The target is the Ig-like C2-type domain of human papilin.

Target sequence: PSSHPQPANRLRLDQNQPRVVDASPGQRIRMTCRAEGFPPPAIEWQRDGQPVSSPRHQLQPDGSLVISRVAVEDGGFYTCVAFNGQDRDQRWVQLR

Starting minibinder: GFDLSEEEFRALRRMVEDAMSFVQFIRRRVGDRELARRLENEILAPLMELLQVIDEEERRARAQ

Modelled complex:
Amino acid sequence: PSSHPQPANRLRLDQNQPRVVDASPGQRIRMTCRAEGFPPPAIEWQRDGQPVSSPRHQLQPDGSLVISRVAVEDGGFYTCVAFNGQDRDQRWVQLR
Amino acid sequence: GFDLSEEEFRALRRMVEDAMSFVQFIRRRVGDRELARRLENEILAPLMELLQVIDEEERRARAQ
């Protein structure tokens, strides 16, 4: 077979993911952030420009952010940041 | 017709997201809670809607 296609090496965030996630207080929710690229990208979730650090926020191996019990103060805008040493991209997501 | 490339869609989204970042920076510094709420509802939320439109346009372009 031919060499691997070069477009598959560029960092790409999947744009077919929800930008708005609705939740009620107490629910467990998941905000997705699928990214592709080579080298495989790392995902970091941020709020107000700072990495999320609450014990209720769990970064999953697939890049998703899970909030185990949503509180009212969790609502708002988040940024999923992907990087792989060559490229960086980001995606805004709103929890309502 | 004229279609945007993958790089052009990426740049367009970046421009919108940079604007959102600036508005959020301003919103956090505004002392008036009502004004901060208006910035969120009247600027950030419509920009989020614009990002959703851009996402759909890229999906349409890639389906061609």

All structures and binding effects described here come from computation rather than measurement.

## Mutant 1: E17K

With E17K in the binder's first helix, predicted binding appears essentially unaffected. Glutamate pairs with target R19 but sits near the like-charged D89. Lysine pairs with D89 instead and shifts a backbone hydrogen bond from target W92 to Q90. One salt bridge apparently substitutes for another, and the starting design stays.

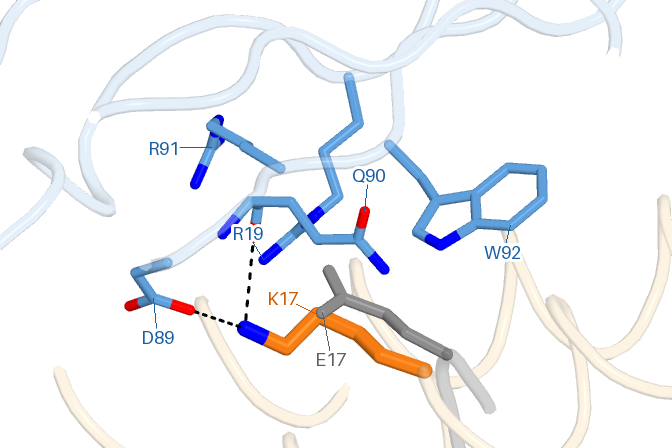
E17K beside target R19, D89, Q90 and W92, with the old side chain gray, the new one orange and target residues blue. Dashes in these pictures mark polar contacts in a single prediction; the text counts only contacts that most of the models share.

## Mutant 2: E17S

The bottom line on E17S is improved predicted binding. Serine gives up the salt bridge but hydrogen-bonds to target Q90 and W92, while binder M48 gains contact with Q94 and binder L51 with W92. A small, neutral side chain probably lets both helices settle against this strand. This becomes the best design so far.

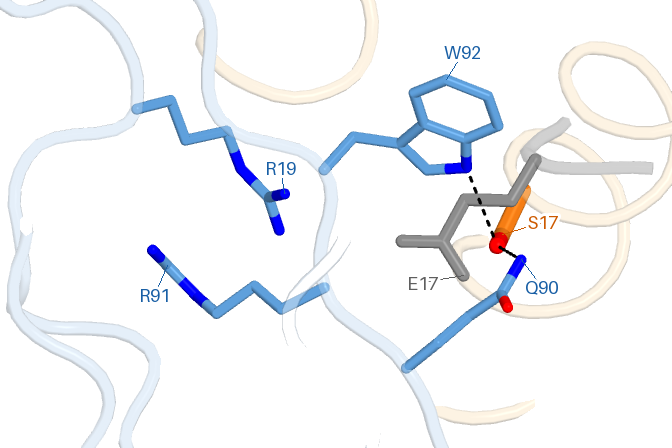
E17S with target R19, Q90, R91 and W92.

## Mutant 3: S17E and L39I

S17E with L39I yields a binder predicted to grip less firmly than the best design so far. Position 39, in the second helix, makes no lasting target contact either way. Glutamate recovers target R19 but again approaches D89, and binder L51 loses W92. This mirrors the previous mutant, pointing to position 17, and serine stays.

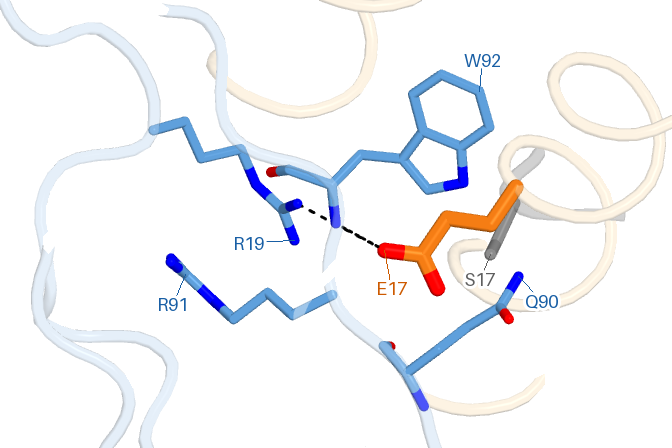
S17E with target R19, Q90, R91 and W92.

## Mutant 4: R13Q and Q52E

In the presence of R13Q and Q52E, modelled binding is greatly diminished. Position 13 still touches target Q15 and sheds a like-charge encounter with R19, while position 52 still lies against R19. Binder R10 and L51 lose touch with target R10 and W92, respectively, but the contacts hardly explain so large a drop. Neither mutation is kept.

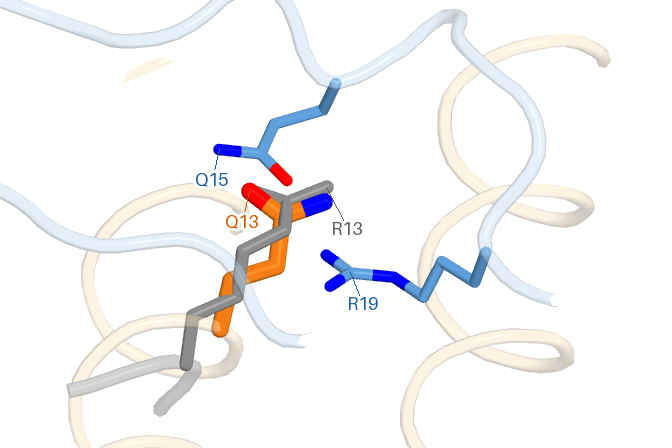
R13Q near target Q15 and R19.

## Mutant 5: S17H and D55S

For S17H with D55S, the verdict is much poorer predicted binding, with no reliable bound arrangement. Histidine may crowd the space serine occupies beside target Q90 and W92. Serine at 55, in the second helix, cannot supply aspartate's salt bridges to target R19 and R91. Either could be responsible, and both are dropped.

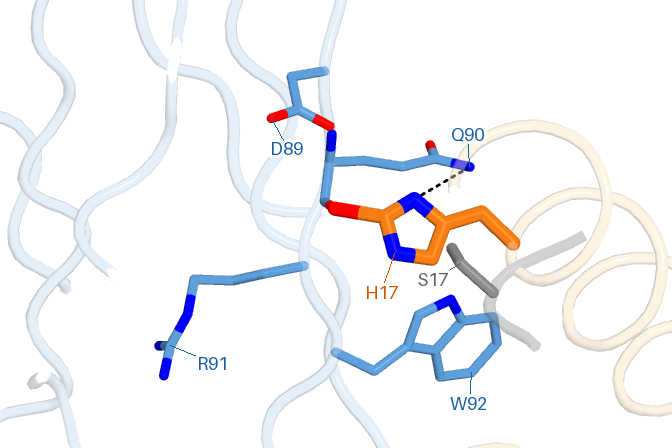
S17H among target D89, Q90, R91 and W92.

## Mutant 6: R10A and D55S

R10A with D55S gives a binder expected to hold far less firmly. Alanine loses the binder arginine's contact with target R10 and its hydrogen bond to the L11 backbone. Serine at 55 manages a hydrogen bond to target R19, probably a poor exchange for two salt bridges. The pair is discarded.

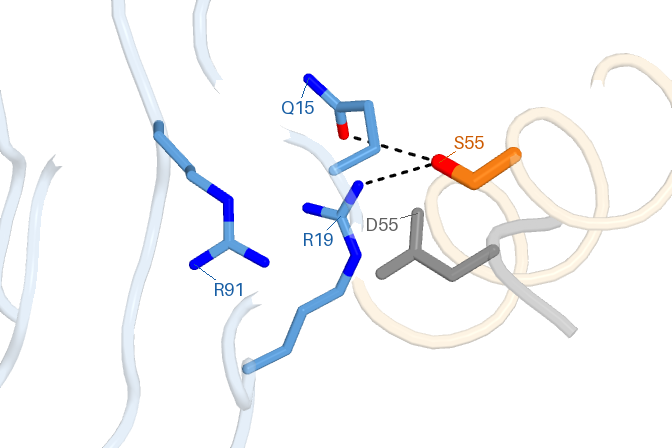
D55S with target Q15, R19 and R91.

## Mutant 7: R13Y and L51K

With R13Y and L51K present, predicted binding falls sharply and no dependable complex emerges. Binder L51 had rested against target R19 and W92, so lysine would bring positive charge beside an arginine. Tyrosine substitutes a bulky ring for the flexible arginine by target Q15. Their effects cannot be separated, and neither is retained.

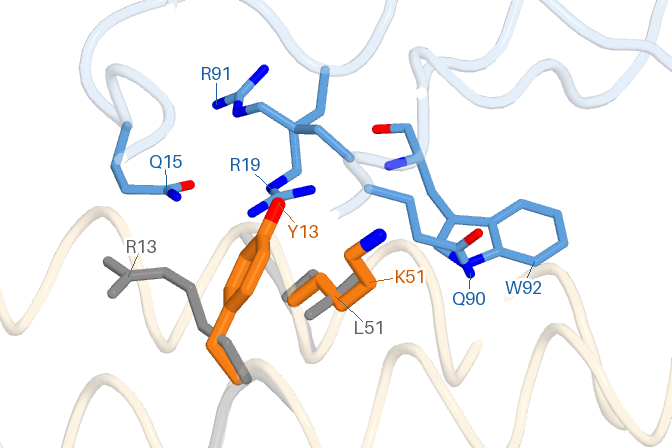
R13Y and L51K laid onto the earlier design's pose, with target Q15, R19, R91 and W92.

## Mutant 8: R13H and D55Q

The upshot of R13H with D55Q is much weaker computed binding, without a trustworthy placement on the target. Histidine shortens the side chain that meets target Q15, and glutamine removes the negative charge facing R19 and R91. Both changes plausibly matter, and the design stays as it was.

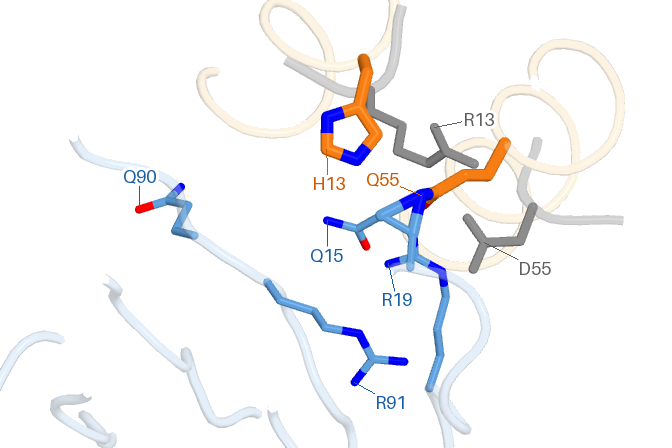
D55Q and R13H with target Q15, R19, Q90 and R91.

## Mutant 9: M20D and E40A

M20D with E40A produces a far looser predicted grip, and the binding geometry becomes uncertain. Binder M20 had covered target F77 and W92, with E40 also touching F77. Aspartate would be costly to strip of water against these rings, and alanine offers less surface. Both mutations are set aside.

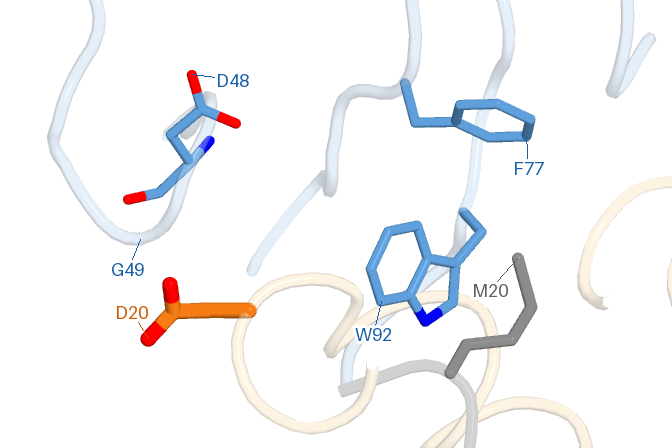
M20D laid onto the earlier design's pose, near target D48, F77 and W92.

## Mutant 10: R13Y and R27S

In the presence of R13Y and R27S, predicted binding is diminished. Tyrosine preserves the contact with target Q15, but serine loses the salt bridge to D48. Binder E7 also parts from target R10, and binder M48 from Q94. The pair is not kept, although the surviving complex suggests that L51K contributed to the larger loss in mutant 7.

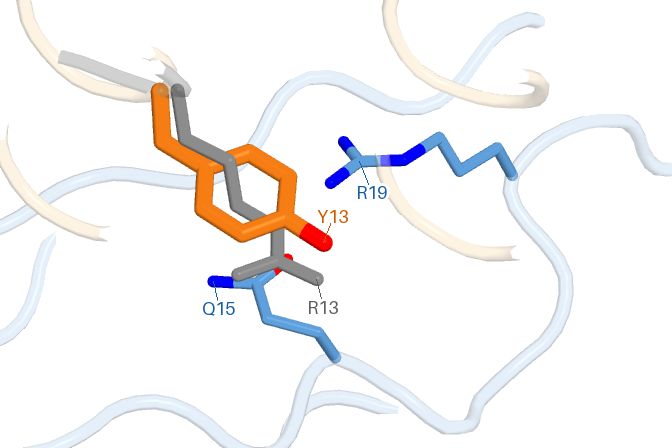
R13Y beside target Q15 and R19.

## Mutant 11: E6R and M48L

The bottom line on E6R with M48L is stronger modelled binding. Arginine at 6 turns a salt bridge with target R12 into a like-charge encounter. Leucine at 48 keeps target R19, F77 and W92 but gives up V93 and Q94. The contacts do not explain the gain, though the less flexible leucine may fit the aromatic patch more economically. This is now the best design so far.

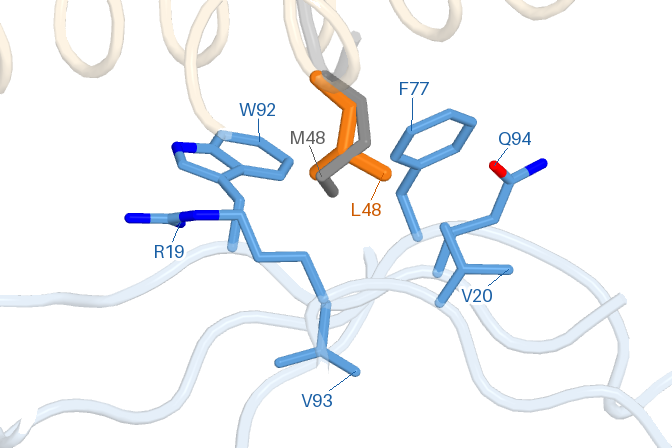
M48L with target R19, F77, W92, V93 and Q94.

## Mutant 12: E7I and D55T

E7I with D55T yields a binder predicted to grip less firmly. Isoleucine forfeits the salt bridge to target R10. Threonine touches target Q15 and hydrogen-bonds to R19, as binder Q52 now does too, but aspartate's salt bridges vanish. Neutral contacts seem not to replace the lost charge pairs, and both acids stay.

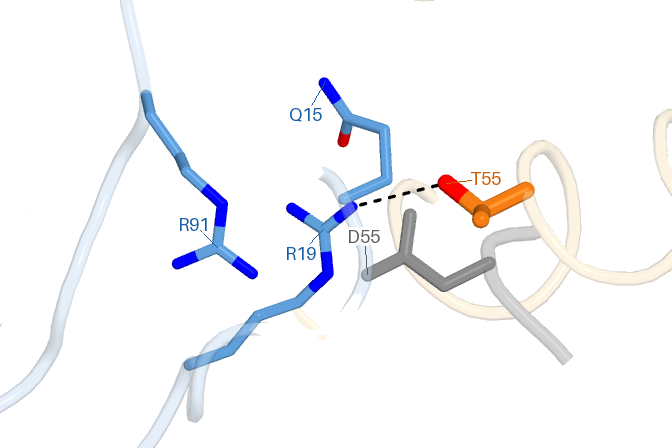
D55T with target Q15, R19 and R91.

## Mutant 13: R13I

With R13I alone, computed binding is greatly reduced and the binder finds no convincing position. Arginine had lain against target Q15 despite the nearby positive charge of R19. Branched, nonpolar isoleucine may lack the reach and polarity for this spot. Position 13 evidently matters in its own right, and arginine remains.

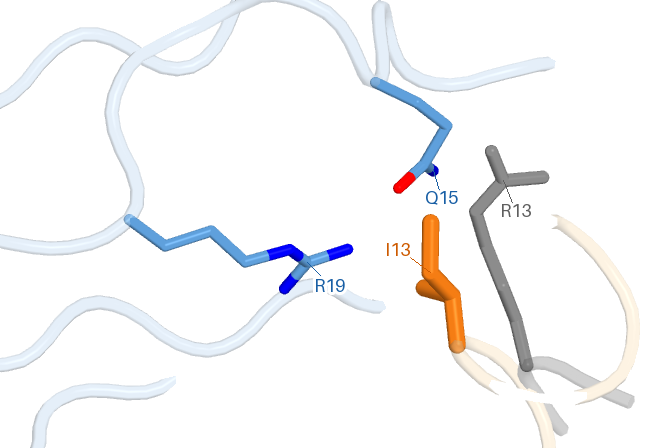
R13I near target Q15 and R19.

## Mutant 14: R6E and S21N

The net result of R6E with S21N is little change in predicted binding. Glutamate restores the salt bridge to target R12, and asparagine maintains serine's hydrogen bond to Q90, while binder S17 loses its backbone bond to W92. Neither is adopted. Unless the two offset each other, M48L probably drove the gain in mutant 11.

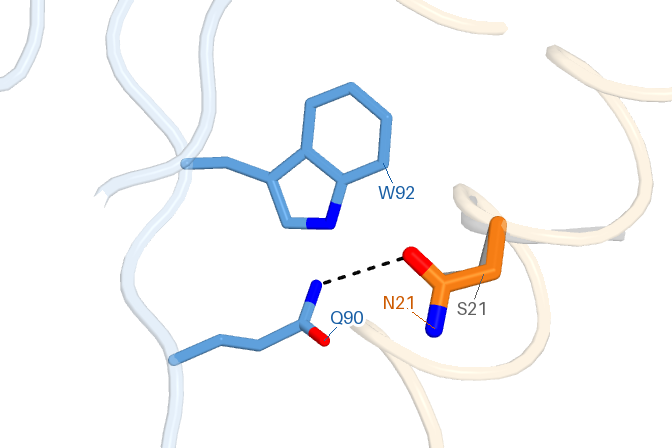
S21N beside target Q90 and W92.

## Mutant 15: L48A

L48A leaves a binder expected to hold much less tightly. Alanine still touches target F77 but no longer reaches R19 or W92, and binder S17 loses its backbone bond to W92. The short side chain probably leaves a gap in the hydrophobic center of the interface, so leucine stays.

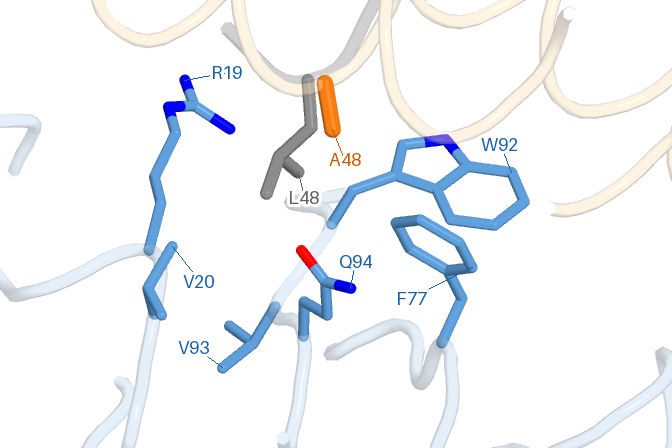
L48A with target R19, V20, F77 and W92.

## Mutant 16: L51I and D55L

In the presence of L51I and D55L, predicted binding drops steeply, with no well-defined complex. Isoleucine branches nearer the backbone and may fit target R19 and W92 differently. Leucine at 55 offers only hydrocarbon where aspartate paired with target R19 and R91. That is the likelier cause, though it is not isolated, and both are dropped.

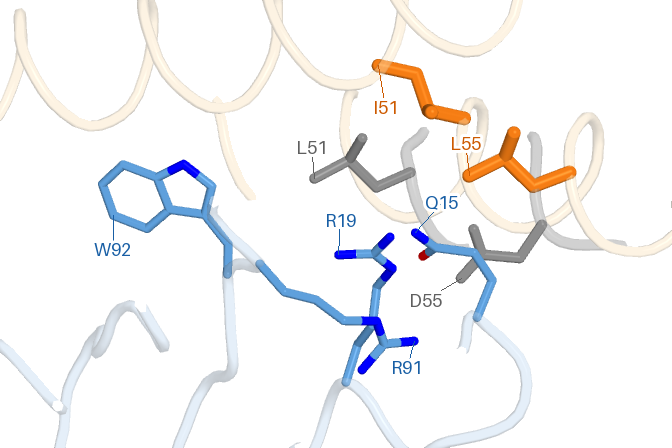
D55L and L51I laid onto the earlier design's pose, with target Q15, R19, R91 and W92.

## Mutant 17: L48M and Q52E

For L48M with Q52E, the bottom line is poorer modelled binding. Methionine regains target V93 and Q94, and glutamate lies against R19 without forming a salt bridge. Touching more residues need not mean fitting better. The result is consistent with a preference for leucine, although Q52E may contribute, and neither is kept.

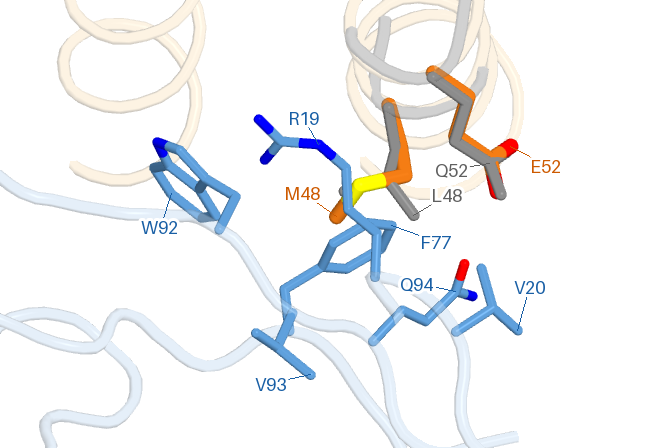
L48M and Q52E with target R19, F77, W92, V93 and Q94.

## Mutant 18: L48E

L48E makes a binder with a far weaker predicted hold and no credible docking arrangement. Leucine had nestled among target R19, F77 and W92. Glutamate might seem a partner for the arginine, but burying its charge against two aromatic rings probably costs more than pairing could repay. Leucine is retained.

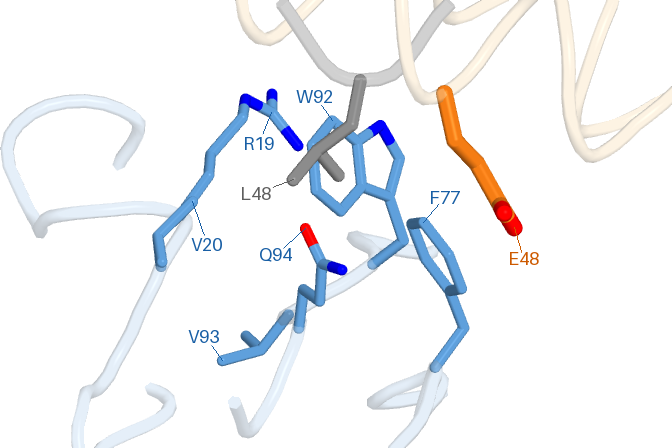
L48E among target R19, V20, F77 and W92.

## Mutant 19: R6M and R27T

With R6M and R27T, predicted binding appears about the same. Methionine removes the like-charge encounter with target R12, threonine gives up the salt bridge to D48, and neither keeps a lasting target contact. The effects may cancel, or both positions may matter little. The pair is not carried forward.

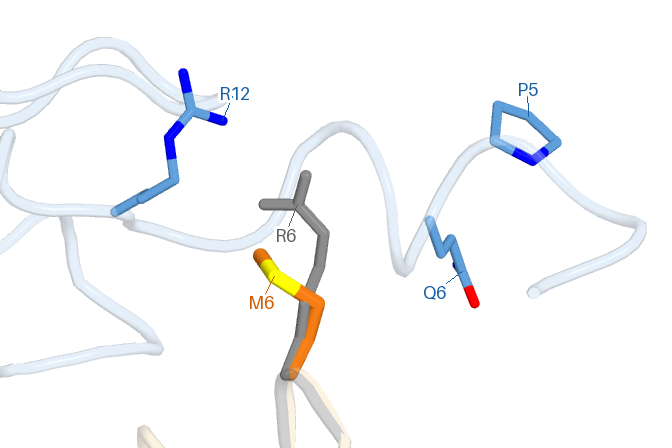
R6M near target P5, Q6 and R12.

## What the target wants

The best design overall is mutant 11, which carries E6R, E17S and M48L and is predicted to bind far better than the starting design.

Final sequence: GFDLSREEFRALRRMVSDAMSFVQFIRRRVGDRELARRLENEILAPLLELLQVIDEEERRARAQ

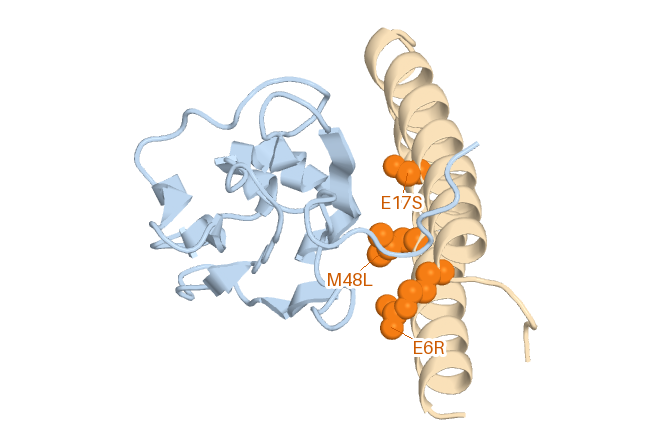
The final complex, with the target pale blue, the binder pale orange and side chains that differ from the start as orange spheres.

The predictions favor hydrophobic cover for target F77 and W92, supplied by binder M20, L48 and L51. Position 48 does best with leucine and badly with alanine or glutamate. Beside this patch, position 17 prefers a small hydrogen-bonding serine, facing target Q90 and W92, to a long charged residue.

Around that center, the predictions favor aspartate at 55 for target R19 and R91, and arginine at 13 against target Q15. Every replacement at either position fares worse, although only R13I is tested alone. Binder positions 6, 21 and 27 seem more tolerant, on the evidence of paired mutations. The changes to avoid are putting charge on the aromatic patch, shrinking the side chains that cover it, and neutralizing the acid that faces the target's two arginines.